The target was a cupin domain-containing protein from Pseudomonadota.

Target sequence: MRVSLDVQFEDSRGKIADLLVNESIDAITYITFTPGAVRGNHYHKQTTQWTFVIAGSVLYASCRPGEPVKTEVLSVGDFVVAAPNEVHAFRAGVEPAEILVFTKGPRAGFNYEKDTFRLERPILEAEL

Starting minibinder sequence: MTALEKFLKIAARRGLGKEYVEFVAEVLRDDFDESLSYDELFKKAFEEFKDDEEYQRLSYADYV

Predicted structure:
């Protein structure tokens, strides 16, 4: 789900906006995409995941339980959250992309696999 | 289609790295259970190889 940034201050030099306030974050992950690369097609039962686009753009597909798949293009400065049980996937277009992923919940080692549930059918596919 | 062939086709549609997919297929080859879902195959590889350094490195392929 897209998150509106709360602009704290703006002047002739630009804007200041907090991405996350009063959230406990267990991990921050930097991810790059080559053109056409796909990641995700899964959900987590315990993890809340925020994604901020820092370069390029990605097609973002998401789905809450019992709801249809939604897709939208995320560009630099866009911010989305995937709640627990929300399916998510990302695909880069014709140009590379870079994202930061902030997670509250299991992330590293054994804990990530145990909290990751892959779809039998992807909601977003690689070009074959 | 064999369960292994199904796994490889599903992985290709997701654009997963060939190296990680091949590792999972190799470590499950002699014990490939046709009743397991796509996710259950990865979890079986995890349970067997979670302490293996090569597995740990390759499993980052699914991080997002």
């Amino acid at each position: 789900m897209r998150v509106s940034l709360d602009v704290q201050f703006e002047d002739s030099r630009g804007k200041i906006a907090d991405l996350l306030v009063n959230e406990s974050i267990d991990a921050i992950t930097y991810i790059t995409f080559t053109p056409g690369a796909v990641r995700g097609n899964h959900y987590h039962k315990q993890t809340t995941q925020w994604t901020f686009v820092i370069a390029g753009s990605v097609l973002y597909a998401s789905c809450r339980p019992g709801e249809p798949v939604k897709t939208e293009v995320l560009s630099v400065g866009d911010f989305v959250v995937a709640a627990p049980n929300e399916v998510h996937a990302f695909r880069a277009g014709v140009e590379p992309a870079e994202i930061l992923v902030f997670t509250k919940g299991p992330r590293a080692g054994f804990n990530y696999e145990k909290d990751t549930f892959r779809l039998e059918r992807p909601i977003l596919e690689a070009e074959l | 289609m064999t369960a292994l062939e199904k796994f490889l086709k599903i992985a290709a549609r997701r654009g997963l790295g060939k190296e990680y997919v091949e590792f999972v297929a190799e470590v499950l080859r002699d014990d490939f259970d046709e009743s397991l879902s796509y996710d259950e195959l990865f979890k079986k590889a995890f349970e067997e190889f979670k302490d293996d350094e090569e597995y740990q490195r390759l499993s980052y392929a699914d991080y997002v």

All structures and binding outcomes here were predicted computationally, and none was measured.

If histidine in place of Tyr38 and glutamine in place of Lys43 were introduced in helix 3, the binder was predicted to bind far worse than its parent, the starting design. His38 packed against the target's Glu120 instead of its Arg118. Gln43 kept a hydrogen bond to the target's Glu113 backbone but, being uncharged, lost the salt bridge to that residue. Either substitution could have been responsible.

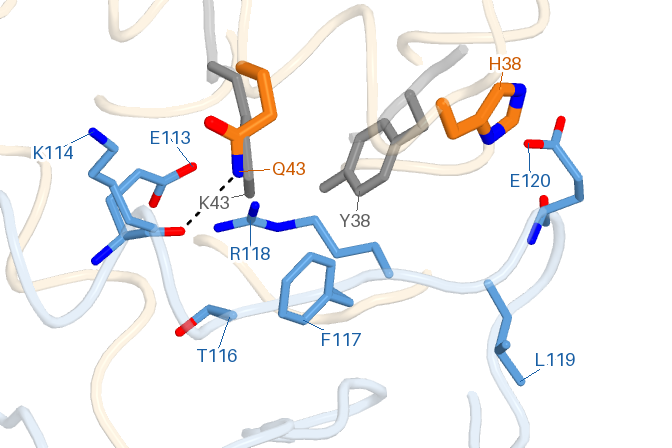
Histidine in place of Tyr38 and glutamine in place of Lys43, with old side chains gray, new ones orange, and target residues, including Glu113, Arg118 and Glu120, blue. Each close-up shows one of several predicted models, with close polar atoms joined by dashes; only those that persist from model to model count as bonds in the text.

With arginine in place of Tyr38 as the only substitution, predicted binding suffered greatly. Arg38 gained a salt bridge to the target's Glu120 but, like histidine, gave up the packing against its Arg118. This suggested that the tyrosine ring was worth more than a new charge pair.

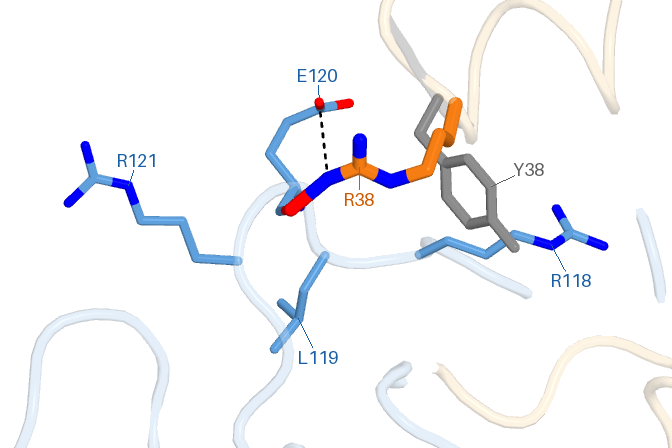
Arginine in place of Tyr38, beside target Arg118 and Glu120.

Carrying phenylalanine in place of Arg14 and arginine in place of Phe42, the binder was severely impaired in modelled binding. In helix 1, Phe14 lay against the target's Asn41, Arg121 and Pro122 but could not reproduce arginine's hydrogen bonds to the backbone of Leu119 and Glu120. In helix 3, Arg42 brought positive charge close to the target's Arg118. Both effects may have been costly.

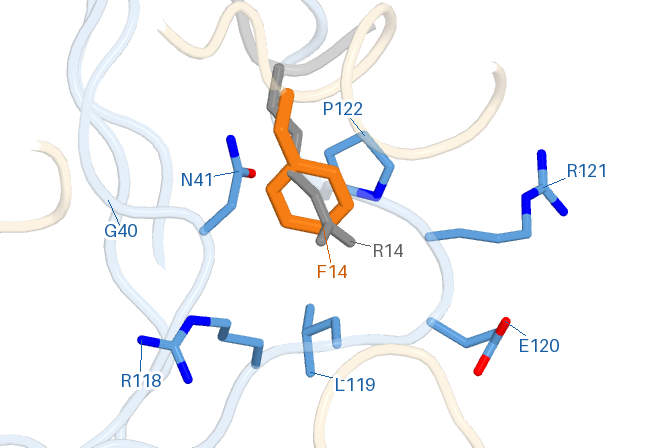
Phenylalanine in place of Arg14, with target Asn41, Arg121 and Pro122.

For computed binding, leucine in place of Lys50 together with proline in place of Ala61 was highly detrimental. The loop residue Lys50 had rested on the target's Phe110, while Ala61 only grazed the target's Arg39. The variant could not be placed reliably, so its contacts were unknown, though proline may have distorted helix 4.

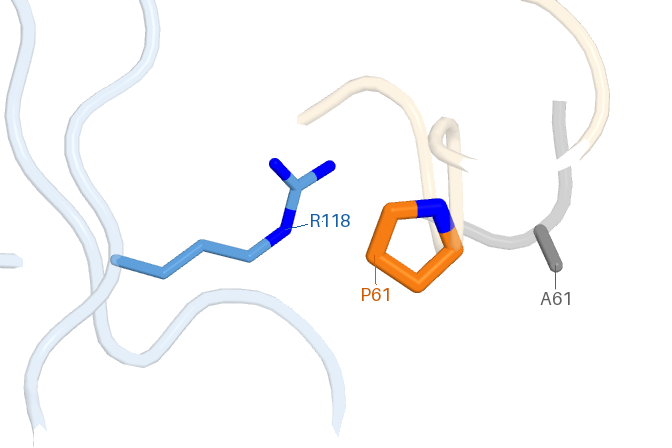
Proline in place of Ala61, with target Arg118.

Were leucine adopted in place of Ala12, the target was expected to be held about as tightly as before. This helix 1 alanine only brushed the target's Ala126 and Leu128, and the larger leucine found no lasting contact. The parent was retained.

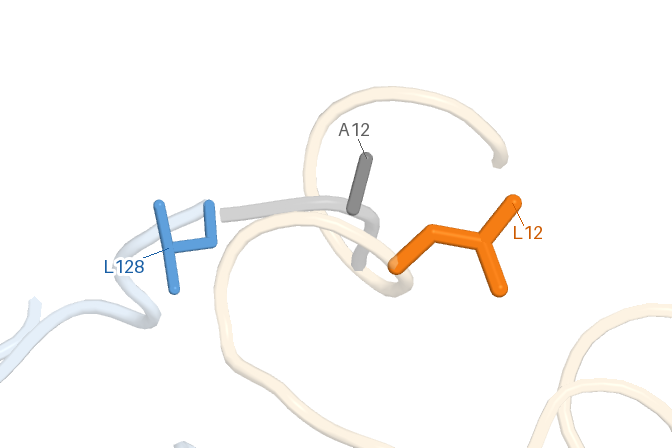
Leucine in place of Ala12, with target Leu128.

If methionine in place of Arg14 was combined with tryptophan in place of Asp51, the prediction was far worse binding. No trustworthy arrangement of the complex emerged. Methionine lacked the donors with which Arg14 had bonded to the target's backbone, but a bulky ring at loop position 51, on the fringe of the target's Phe110, could also have contributed.

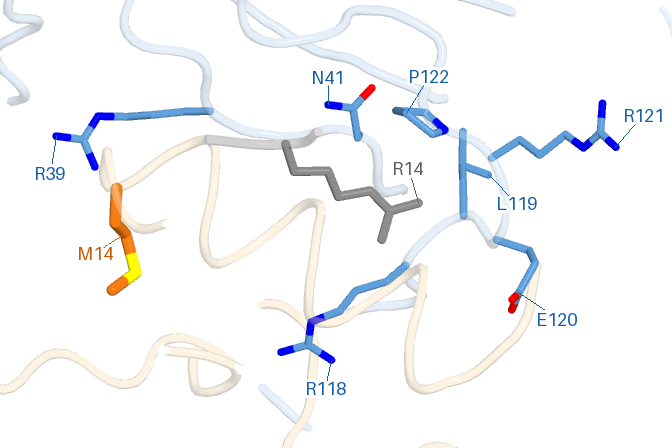
Methionine in place of Arg14, laid onto the parent's pose near target Leu119, Glu120 and Pro122.

With glycine in place of Ala12 and glutamate in place of Asp39, modelled binding suffered badly. From helix 3, Asp39 had engaged the target's Arg118 through packing, a salt bridge and a hydrogen bond to its backbone. The longer Glu39 kept only the packing against the target's Phe117, so the same charge was apparently not enough. Gly12 stayed peripheral but may have loosened helix 1.

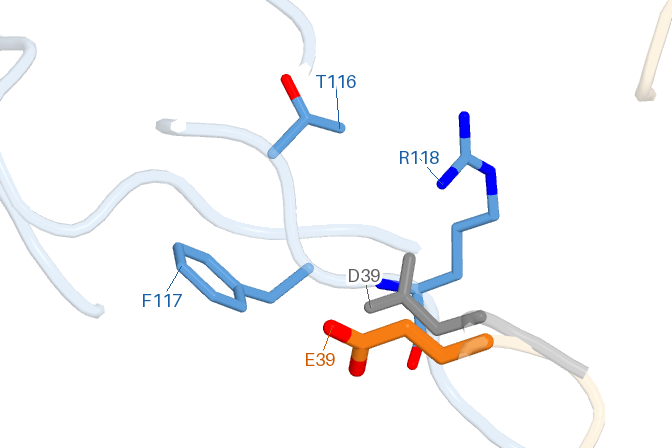
Glutamate in place of Asp39, beside target Phe117 and Arg118.

Carrying glutamine in place of Arg13 and tryptophan in place of Lys43, the binder fell far below the parent in predicted binding. The old side chains had formed salt bridges with the target's Glu125 and Glu113, respectively. Neither neutral replacement could do so, although the variant's placement was too uncertain to show what they did instead.

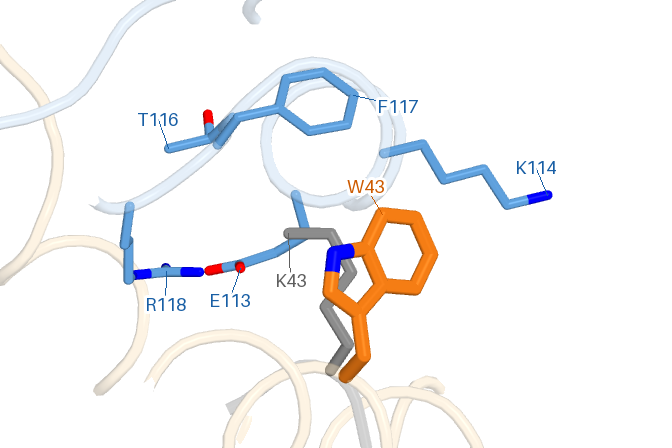
Tryptophan in place of Lys43, with target Glu113 and Thr116.

For predicted binding, tyrosine in place of Phe46 with glycine in place of Ala61 was detrimental. Tyr46, in helix 3, preserved the packing against the target's Phe110, Glu113 and Lys114 and added a hydrogen bond to the Phe110 backbone. Gly61 bonded through its own backbone to the target's Arg39, and the hydrogen bonds of the binder's tail rearranged. These contacts did not explain the decline.

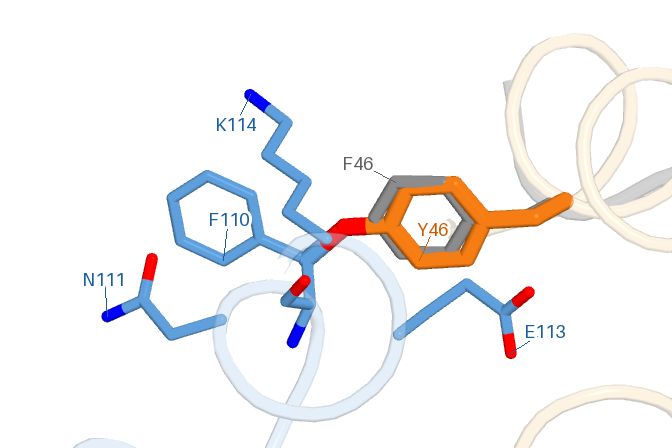
Tyrosine in place of Phe46, with target Phe110, Glu113 and Lys114.

Were glutamate adopted in place of Asp62, in helix 4, the target was expected to be held more tightly. Glu62 kept the salt bridge to the target's Arg118 and its own backbone's hydrogen bond to the target's Tyr112. It also packed against both and reached the target's His42, adding packing and a hydrogen bond there. The extra methylene probably supplied the reach. This variant became the parent.

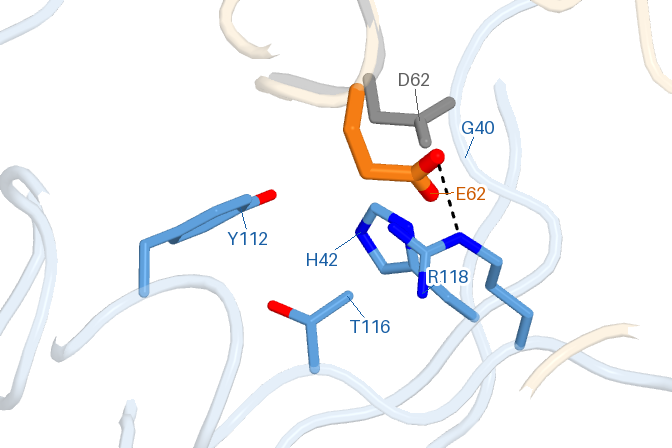
Glutamate in place of Asp62, with target His42, Tyr112 and Arg118.

If methionine in place of Arg13 and tyrosine in place of Arg14 were added, the binder was predicted to bind better than the new parent. Met13 exchanged the salt bridge for packing against the target's Pro122 and Glu125, keeping the main-chain hydrogen bond with its Ala126. Tyr14 gave up the target's Glu120 but still lay against its Asn41 and Pro122, and it bonded to the backbone of Asn41 and Leu119. Its hydroxyl offered what phenylalanine and methionine had lacked at position 14, though neither substitution could be credited alone. Both were carried forward with Glu62.

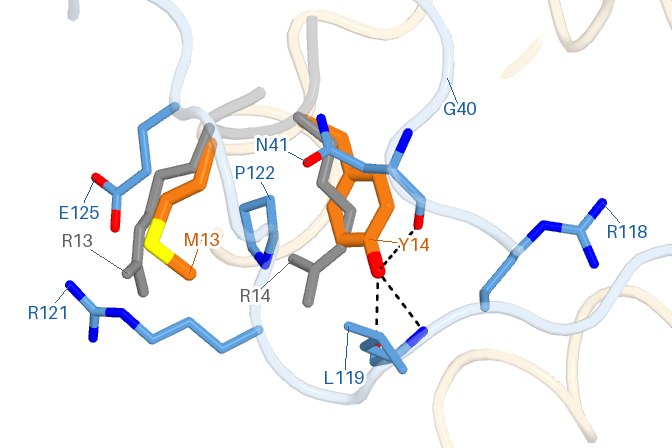
Methionine in place of Arg13 and tyrosine in place of Arg14, with target Asn41, Leu119, Pro122 and Glu125.

With serine in place of Lys43 and aspartate in place of Tyr55, computed binding suffered heavily, and the complex had no dependable geometry. Serine could not replace lysine's salt bridge to the target's Glu113. Asp55 also put negative charge at a helix 4 position that had skimmed that same glutamate, a possible source of repulsion.

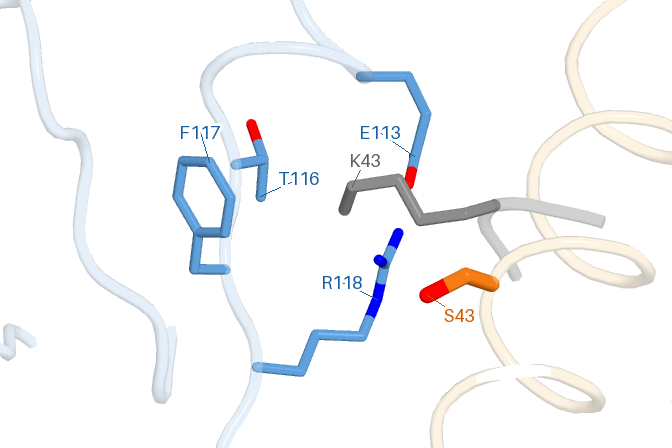
Serine in place of Lys43, laid onto the parent's pose near target Glu113 and Thr116.

Carrying phenylalanine in place of Asp52 and aspartate in place of Glu62, the binder was greatly impaired in predicted binding. Loop position 52 made no persistent target contact with either side chain. Asp62 retained the salt bridge to the target's Arg118 but lost the packing there and the hydrogen bond to its His42. This fitted the earlier advantage of glutamate, without excluding an indirect cost from Phe52.

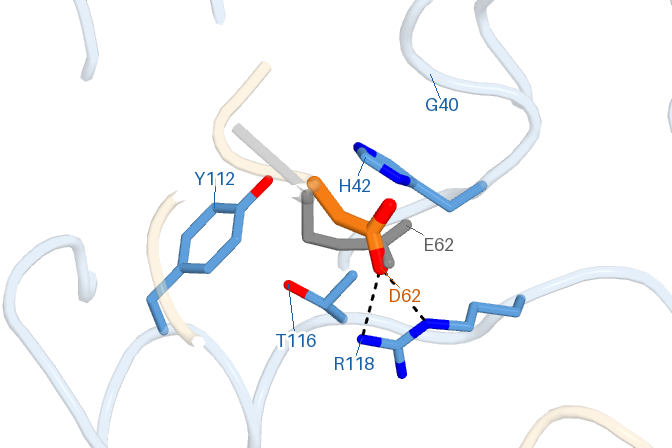
Aspartate in place of Glu62, with target His42, Tyr112 and Arg118.

For modelled binding, asparagine in place of both Tyr20 and Asp39 was strongly detrimental. Asn39 preserved the packing against the target's Phe117 and Arg118 and the bond to the latter's backbone, but lost the salt bridge, hinting that charge mattered as well as shape. Tyr20, in helix 2, had scarcely met the target and Asn20 made no stable contact, so any cost there probably involved the binder's fold.

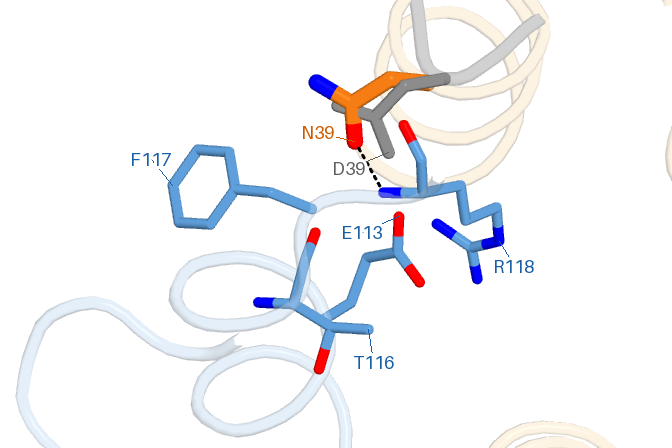
Asparagine in place of Asp39, beside target Phe117 and Arg118.

Were histidine adopted in place of Tyr55 and threonine in place of Glu62, the target was expected to be held far more weakly. Short, neutral Thr62 lost the links to the target's His42 and Arg118, bonding only through its backbone to the target's Tyr112. His55 lost just a marginal contact, making position 62 the likelier cause.

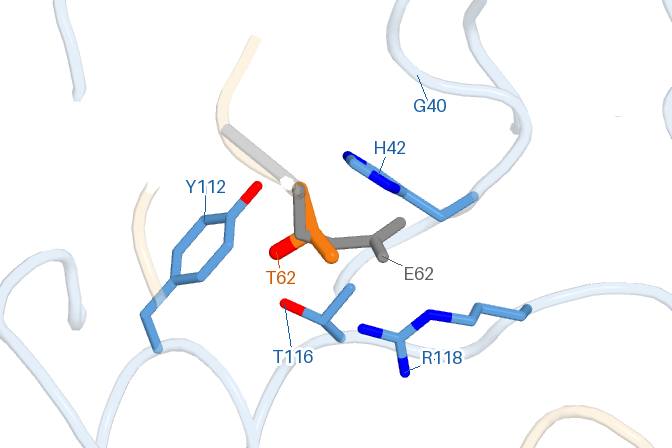
Threonine in place of Glu62, with target His42, Tyr112 and Arg118.

If isoleucine was put in place of Val64, at the C-terminus, the binder was predicted to bind worse. Both residues nestled against the target's Arg39 and Phe90, but isoleucine touched its Ile31 instead of Gly40. The terminal backbone also switched its hydrogen bonding from the target's Arg107 to His42, His44 and Tyr112. The extra bulk may have shifted the tail, though the contacts gave no clear reason for the loss.

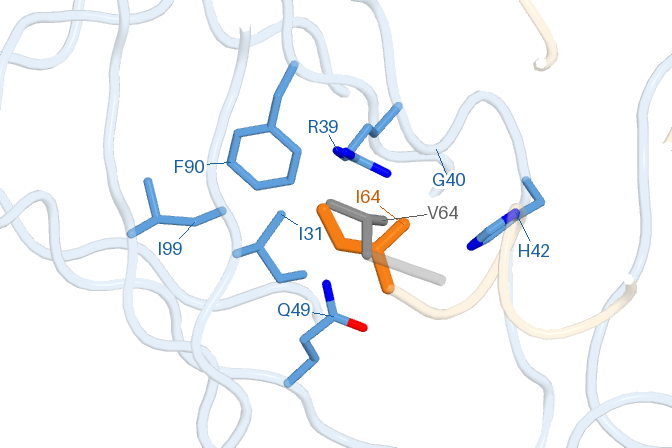
Isoleucine in place of Val64, with target Ile31, Arg39, Gly40 and Phe90.

The best design overall combined Met13, Tyr14 and Glu62. It had a confidently modelled interface and was predicted to bind far better than the starting design.

Final sequence: MTALEKFLKIAAMYGLGKEYVEFVAEVLRDDFDESLSYDELFKKAFEEFKDDEEYQRLSYAEYV

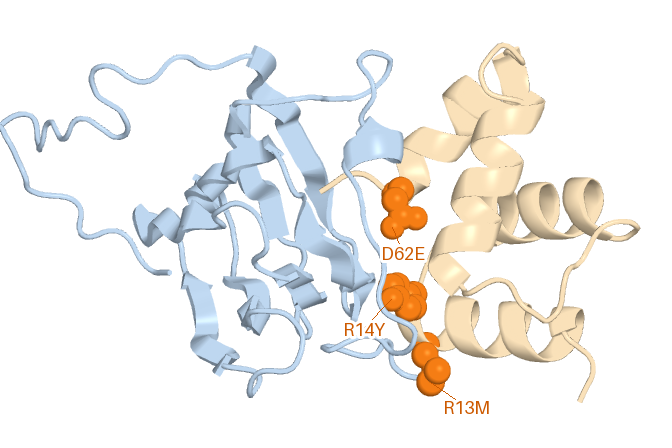
The final complex, with the target pale blue, the binder pale orange and side chains that differ from the start as orange spheres.

The predictions favored a binder that surrounded the target's Arg118 with aromatic rings, Tyr38 and Phe42, and with acids of suitable length: a short Asp39 and a longer Glu62 that also reached the target's His42. They favored keeping positive Lys43 and aromatic Phe46 against the target's Glu113. In helix 1, they preferred the pairing of hydrophobic Met13 and hydrogen-bonding Tyr14 around the target's Pro122. At the tail, Tyr63 lay against the target's Arg107 and Tyr112, and compact Val64 was preferred to isoleucine.

Single substitutions argued against arginine at binder position 38, aspartate at 62 and isoleucine at 64. Paired substitutions argued, less directly, against removing the charge at 39, 43 or 62, lengthening 39, putting positive charge at 42, losing side-chain hydrogen bonding at 14, or placing proline or glycine at 61.